# Side-chain replacements in a minibinder against a Rheinheimera NTF2 fold protein

The target is an NTF2 fold domain-containing protein from Rheinheimera: MKILSSIALLMLMENSTLSEIKAPVEVLSIKASHFDVIKLAGERVDEESLGISGYNITLMEDDNNWIVYYQPADYPAGQRGSIGKKTYVVELRKTDLKIVNAYYGR

The starting minibinder has 91 residues: EERTRTAKDLTGEEHEEIYPELIAKENAVLAELQGYVNAGTKPTPQTMTAIKYRLEKAYRQTKRYFYESSPSYQTLMARLEALLSILESLQ

Folding the sequences together gives this model.
Amino acid sequence: MKILSSIALLMLMENSTLSEIKAPVEVLSIKASHFDVIKLAGERVDEESLGISGYNITLMEDDNNWIVYYQPADYPAGQRGSIGKKTYVVELRKTDLKIVNAYYGR
Amino acid sequence: EERTRTAKDLTGEEHEEIYPELIAKENAVLAELQGYVNAGTKPTPQTMTAIKYRLEKAYRQTKRYFYESSPSYQTLMARLEALLSILESLQ
Repeated sequence: MKILSSIALLMLMENSTLSEIKAPVEVLSIKASHFDVIKLAGERVDEESLGISGYNITLMEDDNNWIVYYQPADYPAGQRGSIGKKTYVVELRKTDLKIVNAYYGR
Repeated sequence: EERTRTAKDLTGEEHEEIYPELIAKENAVLAELQGYVNAGTKPTPQTMTAIKYRLEKAYRQTKRYFYESSPSYQTLMARLEALLSILESLQ
């Protein structure tokens, strides 16, 4: 007979979960439409040969444009002088996703 | 080839329209920053990023639309430098 009492079934379920299982932790969830904007801005970044390793990417919007803003994430502690990394901005018109402006920050 | 210019050729009407817009953008940033200073609080990282972008865009537009020797350029740039200094003090 394969029928188990309610207590025995519960104990079996507890034993079957003895192994430590680590679930993945969400780091980021974004809309596909936002990712498409970032990809299009990335084409301009590639044309500039801008090395954005170590940058943070911020997507913003105003009434007419998407804004993809690239900022250096950190400077190493104790660095002498400036790294020389600048922010970079790409602006895309919302209606057709064409890049209407791209420039280095201050 | 021809003359070198550091700003776009604009009509007097275009300058009269663009300058108040840039001043208004700078004033909006000033009001927001002054709120943080008066309250003794700091912006969130997200607010800092948005303000920095707004200032960088205003800087770009000032360089784009005004000749460096113009009083308008000099006024806009002096105000931008002051705003950047306030922003840095809030980090």

The site lies mostly on the target's strands, where nonpolar M60, I67 and V89 accompany aromatic Y69 and Y103 and acidic E91. A target loop supplies G105 and R106. The binder lays helix 2 against the strands, while E81 and L84 of its helix 3 meet target R106.

All structures here are modeled, so every effect on binding is a prediction rather than a measurement. Each design is built on and compared with the baseline, the best design so far. Replacements always refer to the binder.

## R3N

R3N ranks far better than the start and becomes the baseline. In the binder's N-terminal loop, arginine has no lasting target contact. With asparagine, the backbone at this position hydrogen-bonds to the backbone of target V100, and binder E2 gains a salt bridge to target R44. Since the hydrogen bond uses main-chain atoms, asparagine probably helps by favoring a suitable loop shape.

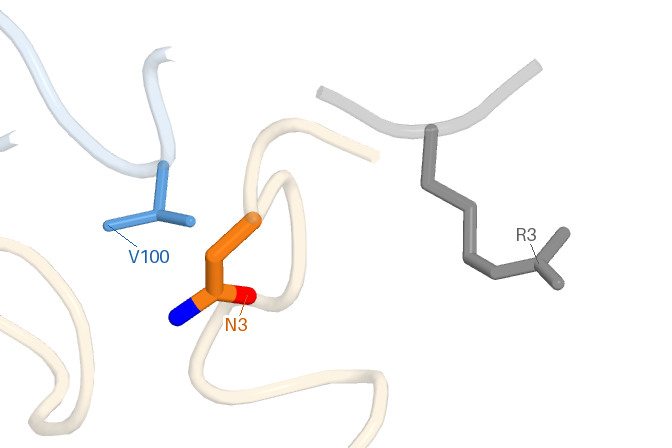
R3N near target V100, with the old binder laid onto the new pose, the old side chain gray, the new one orange and the target blue. These views use one predicted model apiece and draw its polar contacts as dashes; the text counts only contacts that most of the models share.

## E2Y

E2Y is computed to be unfavorable. Tyrosine rests against target I99, but the salt bridge to target R44 disappears, along with binder N3's backbone hydrogen bond. The added packing apparently cannot replace a charge pair that helps position the loop.

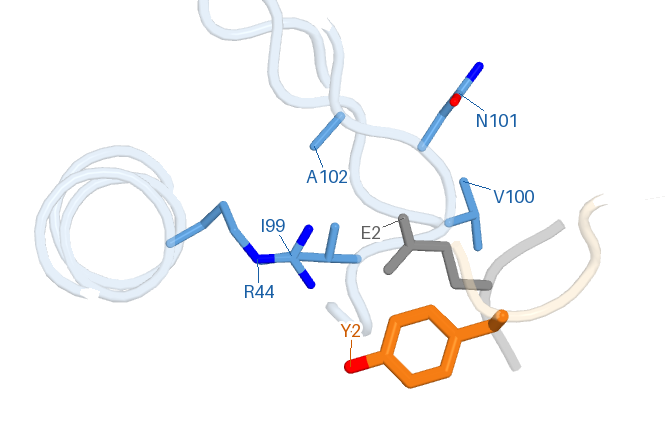
E2Y with target R44, I99 and V100.

## E81N

E81N leaves the ranking essentially unchanged and is not kept. On helix 3, the glutamate forms a salt bridge with target R106, which neutral asparagine only grazes. This charge pair seems to contribute little, as is common when water competes for the charges.

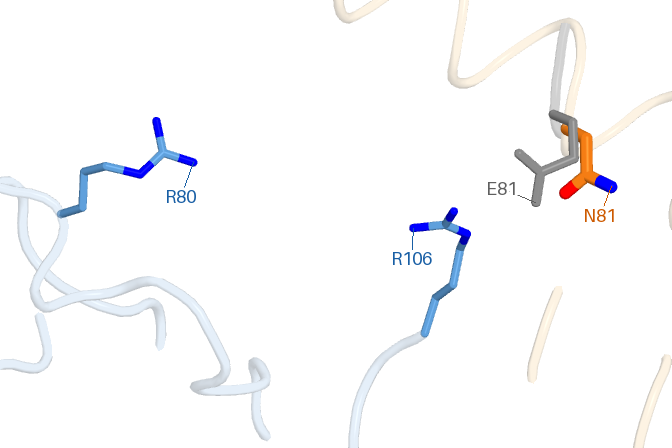
E81N with target R80 and R106.

## N3L/Y59W

N3L/Y59W brings a large predicted loss. On helix 2, tryptophan keeps tyrosine's contact with target R106 and adds G105. Meanwhile, the loop carrying leucine loses its links to target V100 and R44. Loop release is a plausible cause, although neither replacement is tested alone.

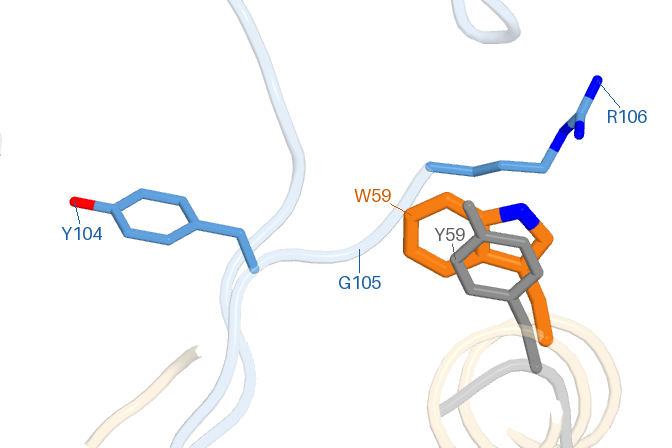
Y59W with target Y104, G105 and R106.

## N3S/Y53G

N3S/Y53G ranks far worse. In the baseline, Y53 of helix 2 nestles among target M60, I67, Y69 and V89 and hydrogen-bonds to E91. Glycine removes that side chain and tends to destabilize helices, while serine alters the loop position that bonds to target V100. The variant has no reliable placement on the target, and either change could contribute.

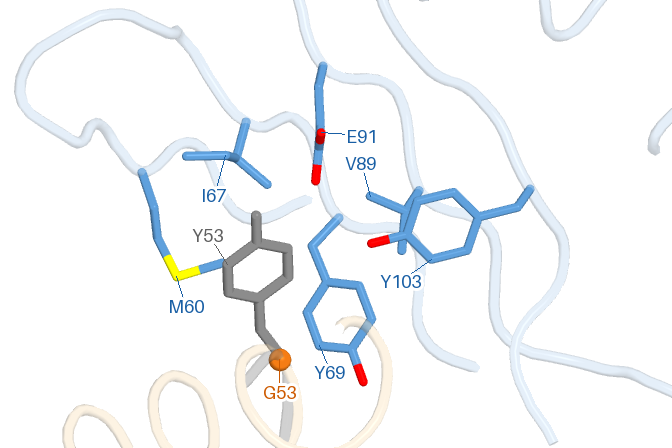
Y53G laid onto the earlier pose, with target M60, I67, Y69, V89 and E91.

## E56T/S85W

E56T/S85W is computed to be strongly unfavorable. Binder E56, on helix 2, lies against target Y69 and hydrogen-bonds to T87, whereas binder S85, on helix 3, has no stable partner. Threonine may be too short, or tryptophan too bulky, but the modeled complex is too uncertain to tell.

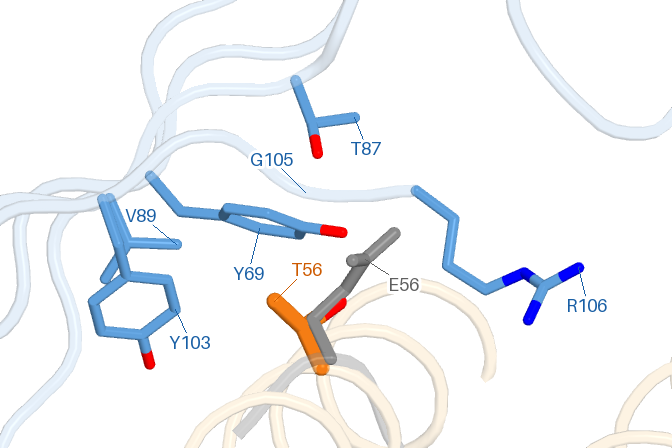
E56T laid onto the earlier pose, with target Y69 and T87.

## R60A/Y65Q

R60A/Y65Q ranks about level with the baseline, which stays in place. Both positions lie on helix 2. Alanine contacts target Y103 as arginine does, and neither residue at binder position 65 steadily engages the target. Binder E2, K57 and Y59 gain packing against target V100, Y103 and G105, respectively, without a net predicted benefit.

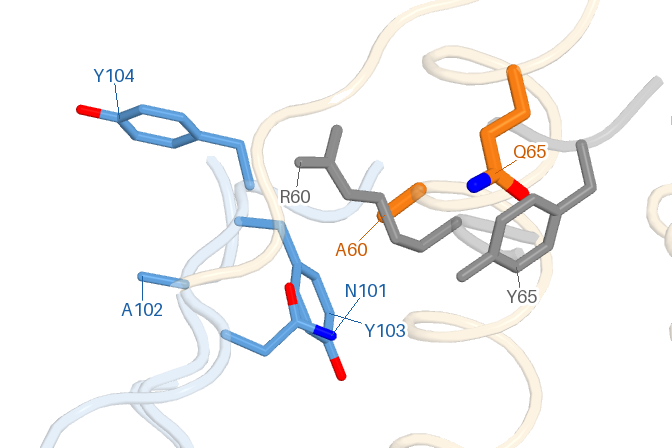
R60A/Y65Q with target N101, A102, Y103 and Y104.

## E1L

E1L gives a predicted loss. The terminal glutamate only brushes target R93, I99 and V100, and leucine finds no lasting contact. Binder E2 and N3 also lose their bonds to the target, suggesting that a lightly engaged residue can still influence how its neighbors sit.

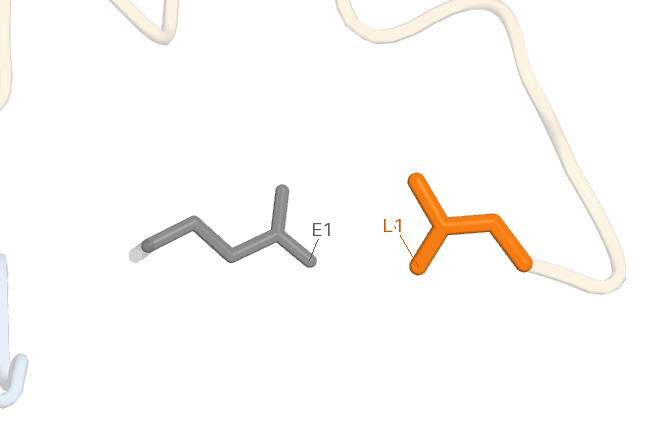
E1L, with the old binder laid onto the new pose and no target residue close enough to draw.

## Y53A

With Y53A alone, the design ranks far worse, and its position on the target becomes uncertain. Alanine suits a helix but cannot cover target M60, I67, Y69 and V89 or reach E91. This points to the tyrosine side chain itself as a major support of the interface.

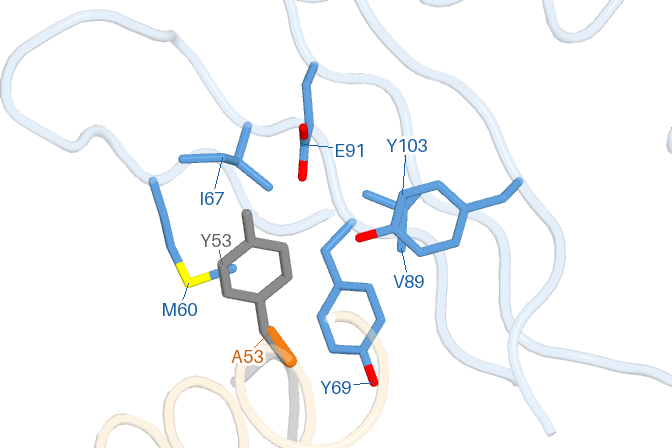
Y53A laid onto the earlier pose, with target M60, I67, Y69, V89 and E91.

## E1D

A large predicted loss follows E1D. Aspartate keeps the charge but loses glutamate's glancing contacts, and binder N3 no longer bonds to target V100. Charge alone thus seems insufficient here, though the contacts do not explain why the loss is so large.

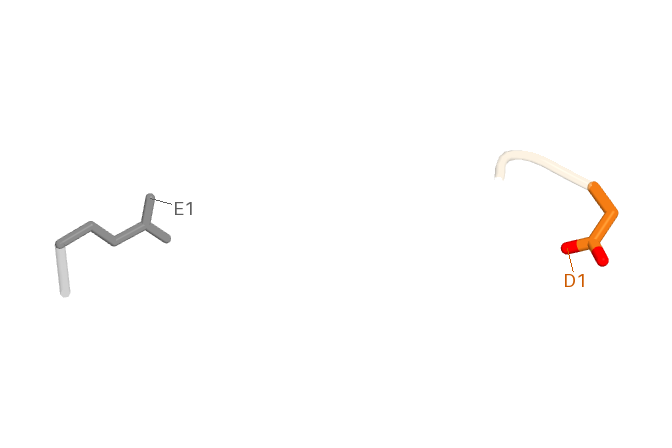
E1D, with the old binder laid onto the new pose and no target residue within drawing range.

## M48W/L84Y

M48W/L84Y ranks better, and both replacements join R3N in the baseline. On helix 2, tryptophan lightly touches target Q71, where methionine has no regular partner. On helix 3, tyrosine takes over leucine's packing against target R106. An aromatic face can interact well with arginine's flat, charged group, which may help, but the gain belongs to the pair.

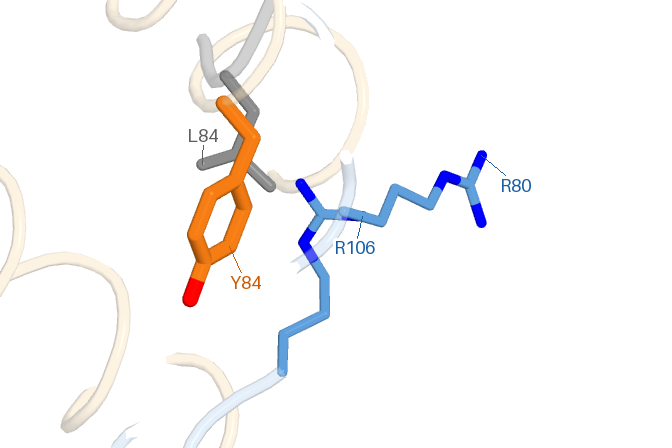
L84Y with target R80 and R106.

## Y53E

Y53E is computed to be highly unfavorable, and no dependable bound arrangement emerges. In the baseline geometry, glutamate would replace the ring with a negative charge on the target's nonpolar patch, near acidic E91. Lost packing, charge burial and repulsion could all contribute.

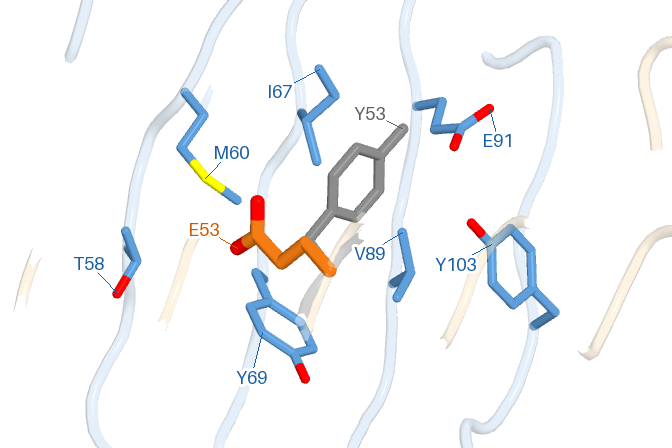
Y53E laid onto the earlier pose, with target M60, I67, Y69, V89 and E91.

## E2D/K57F

E2D/K57F ranks worse. In the loop, the shorter aspartate loses the salt bridge to target R44. On helix 2, phenylalanine trades lysine's salt bridge to target E91 for faint contact with E91, N101 and Y103. Hydrogen bonds from binder N3 to target V100 and binder R64 to target N101 also vanish. Either broken charge pair could underlie the result.

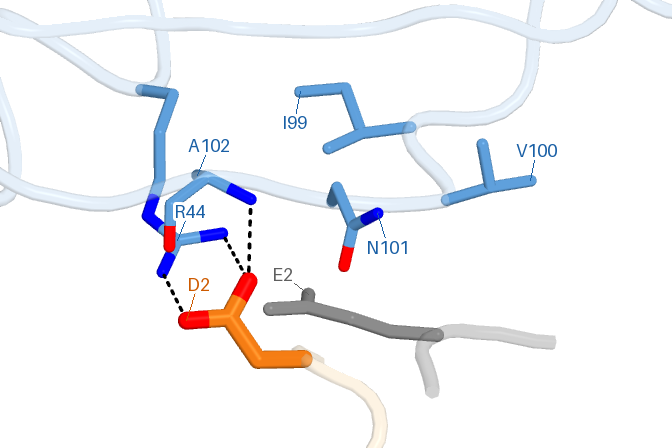
E2D with target R44, I99 and V100.

## Y53H/E81L

Y53H/E81L produces a large predicted loss, with no trustworthy pose to inspect. Histidine is smaller and more polar than tyrosine, and leucine cannot form a salt bridge with target R106. Because E81N is tolerated, suspicion falls on histidine, though this design does not isolate it.

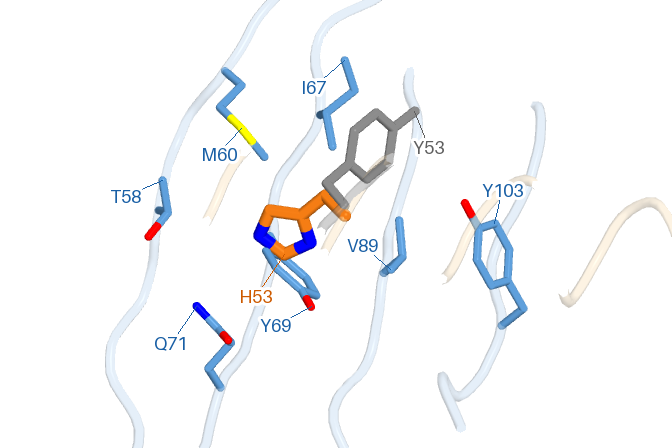
Y53H laid onto the earlier pose, with target M60, I67, Y69 and V89.

## R60A

R60A on its own is computed to be favorable and enters the baseline. Alanine preserves the contact with target Y103. Binder E2, E56 and K57 gain packing against target V100, T87 and Y103, respectively, although E56 loses a hydrogen bond to target Y69.

A small, helix-friendly residue may let its neighbors settle closer. In the neutral R60A/Y65Q design, Y65Q may have offset this benefit, or the benefit may depend on M48W/L84Y.

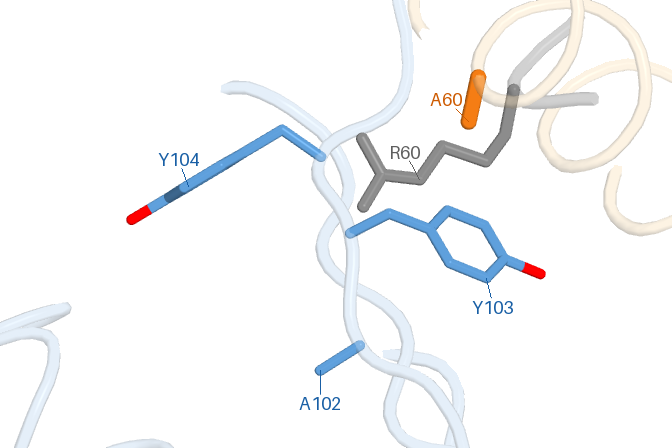
R60A with target A102, Y103 and Y104.

## Y53F

Y53F is predicted to be roughly neutral and is not carried forward. Phenylalanine retains the packing against target M60, I67, Y69 and V89. The hydrogen bond to target E91 goes with the hydroxyl, while binder E56 regains one to target Y69. Alongside the other replacements here, this suggests that the large nonpolar ring matters much more than its hydroxyl.

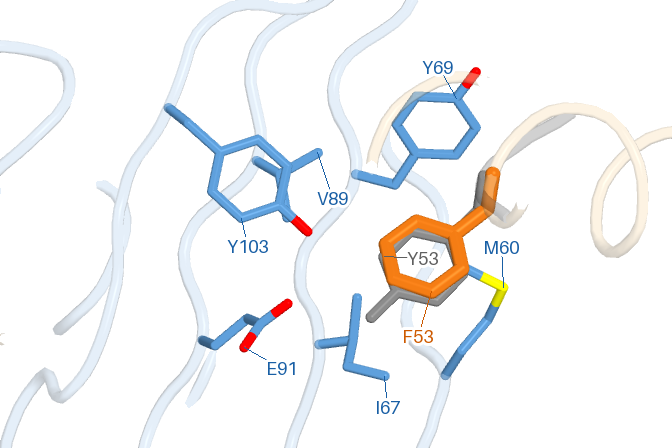
Y53F with target M60, I67, Y69, V89 and E91.

## R3N/M48W/R60A/L84Y

The best design overall carries R3N/M48W/R60A/L84Y: EENTRTAKDLTGEEHEEIYPELIAKENAVLAELQGYVNAGTKPTPQTWTAIKYRLEKAYAQTKRYFYESSPSYQTLMARLEALYSILESLQ

It ranks far better than the start, and its interface is predicted with confidence. In this model, binder W48, K52 and E88 gather around target Y75, while binder Y59, E81, Y84 and E88 surround target R106.

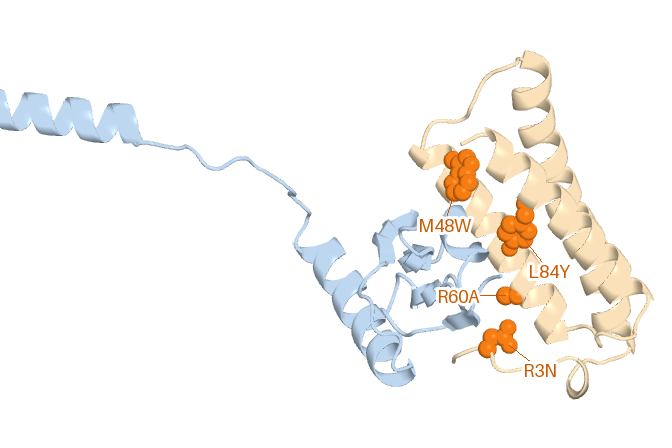
The final complex, with the target pale blue, the binder pale orange and the side chains of R3N/M48W/R60A/L84Y as orange spheres.

## What this target wants

The predictions favor tyrosine or phenylalanine at binder position 53, covering target M60, I67, Y69 and V89. They also favor E1, E2 and N3 in the binder's loop, which together support a salt bridge to target R44 and a backbone hydrogen bond to V100.

In the final background, alanine is preferred to arginine at binder position 60, facing target Y103. Binder W48 and Y84 are favored as an aromatic pair. Keeping binder E56 for target T87 and binder K57 for target E91 looks prudent, although that evidence comes from paired replacements. The charge at binder position 81 appears dispensable.

The predictions argue against small or acidic residues at binder position 53, and against shortening the N-terminal glutamates or exchanging them for hydrophobic side chains.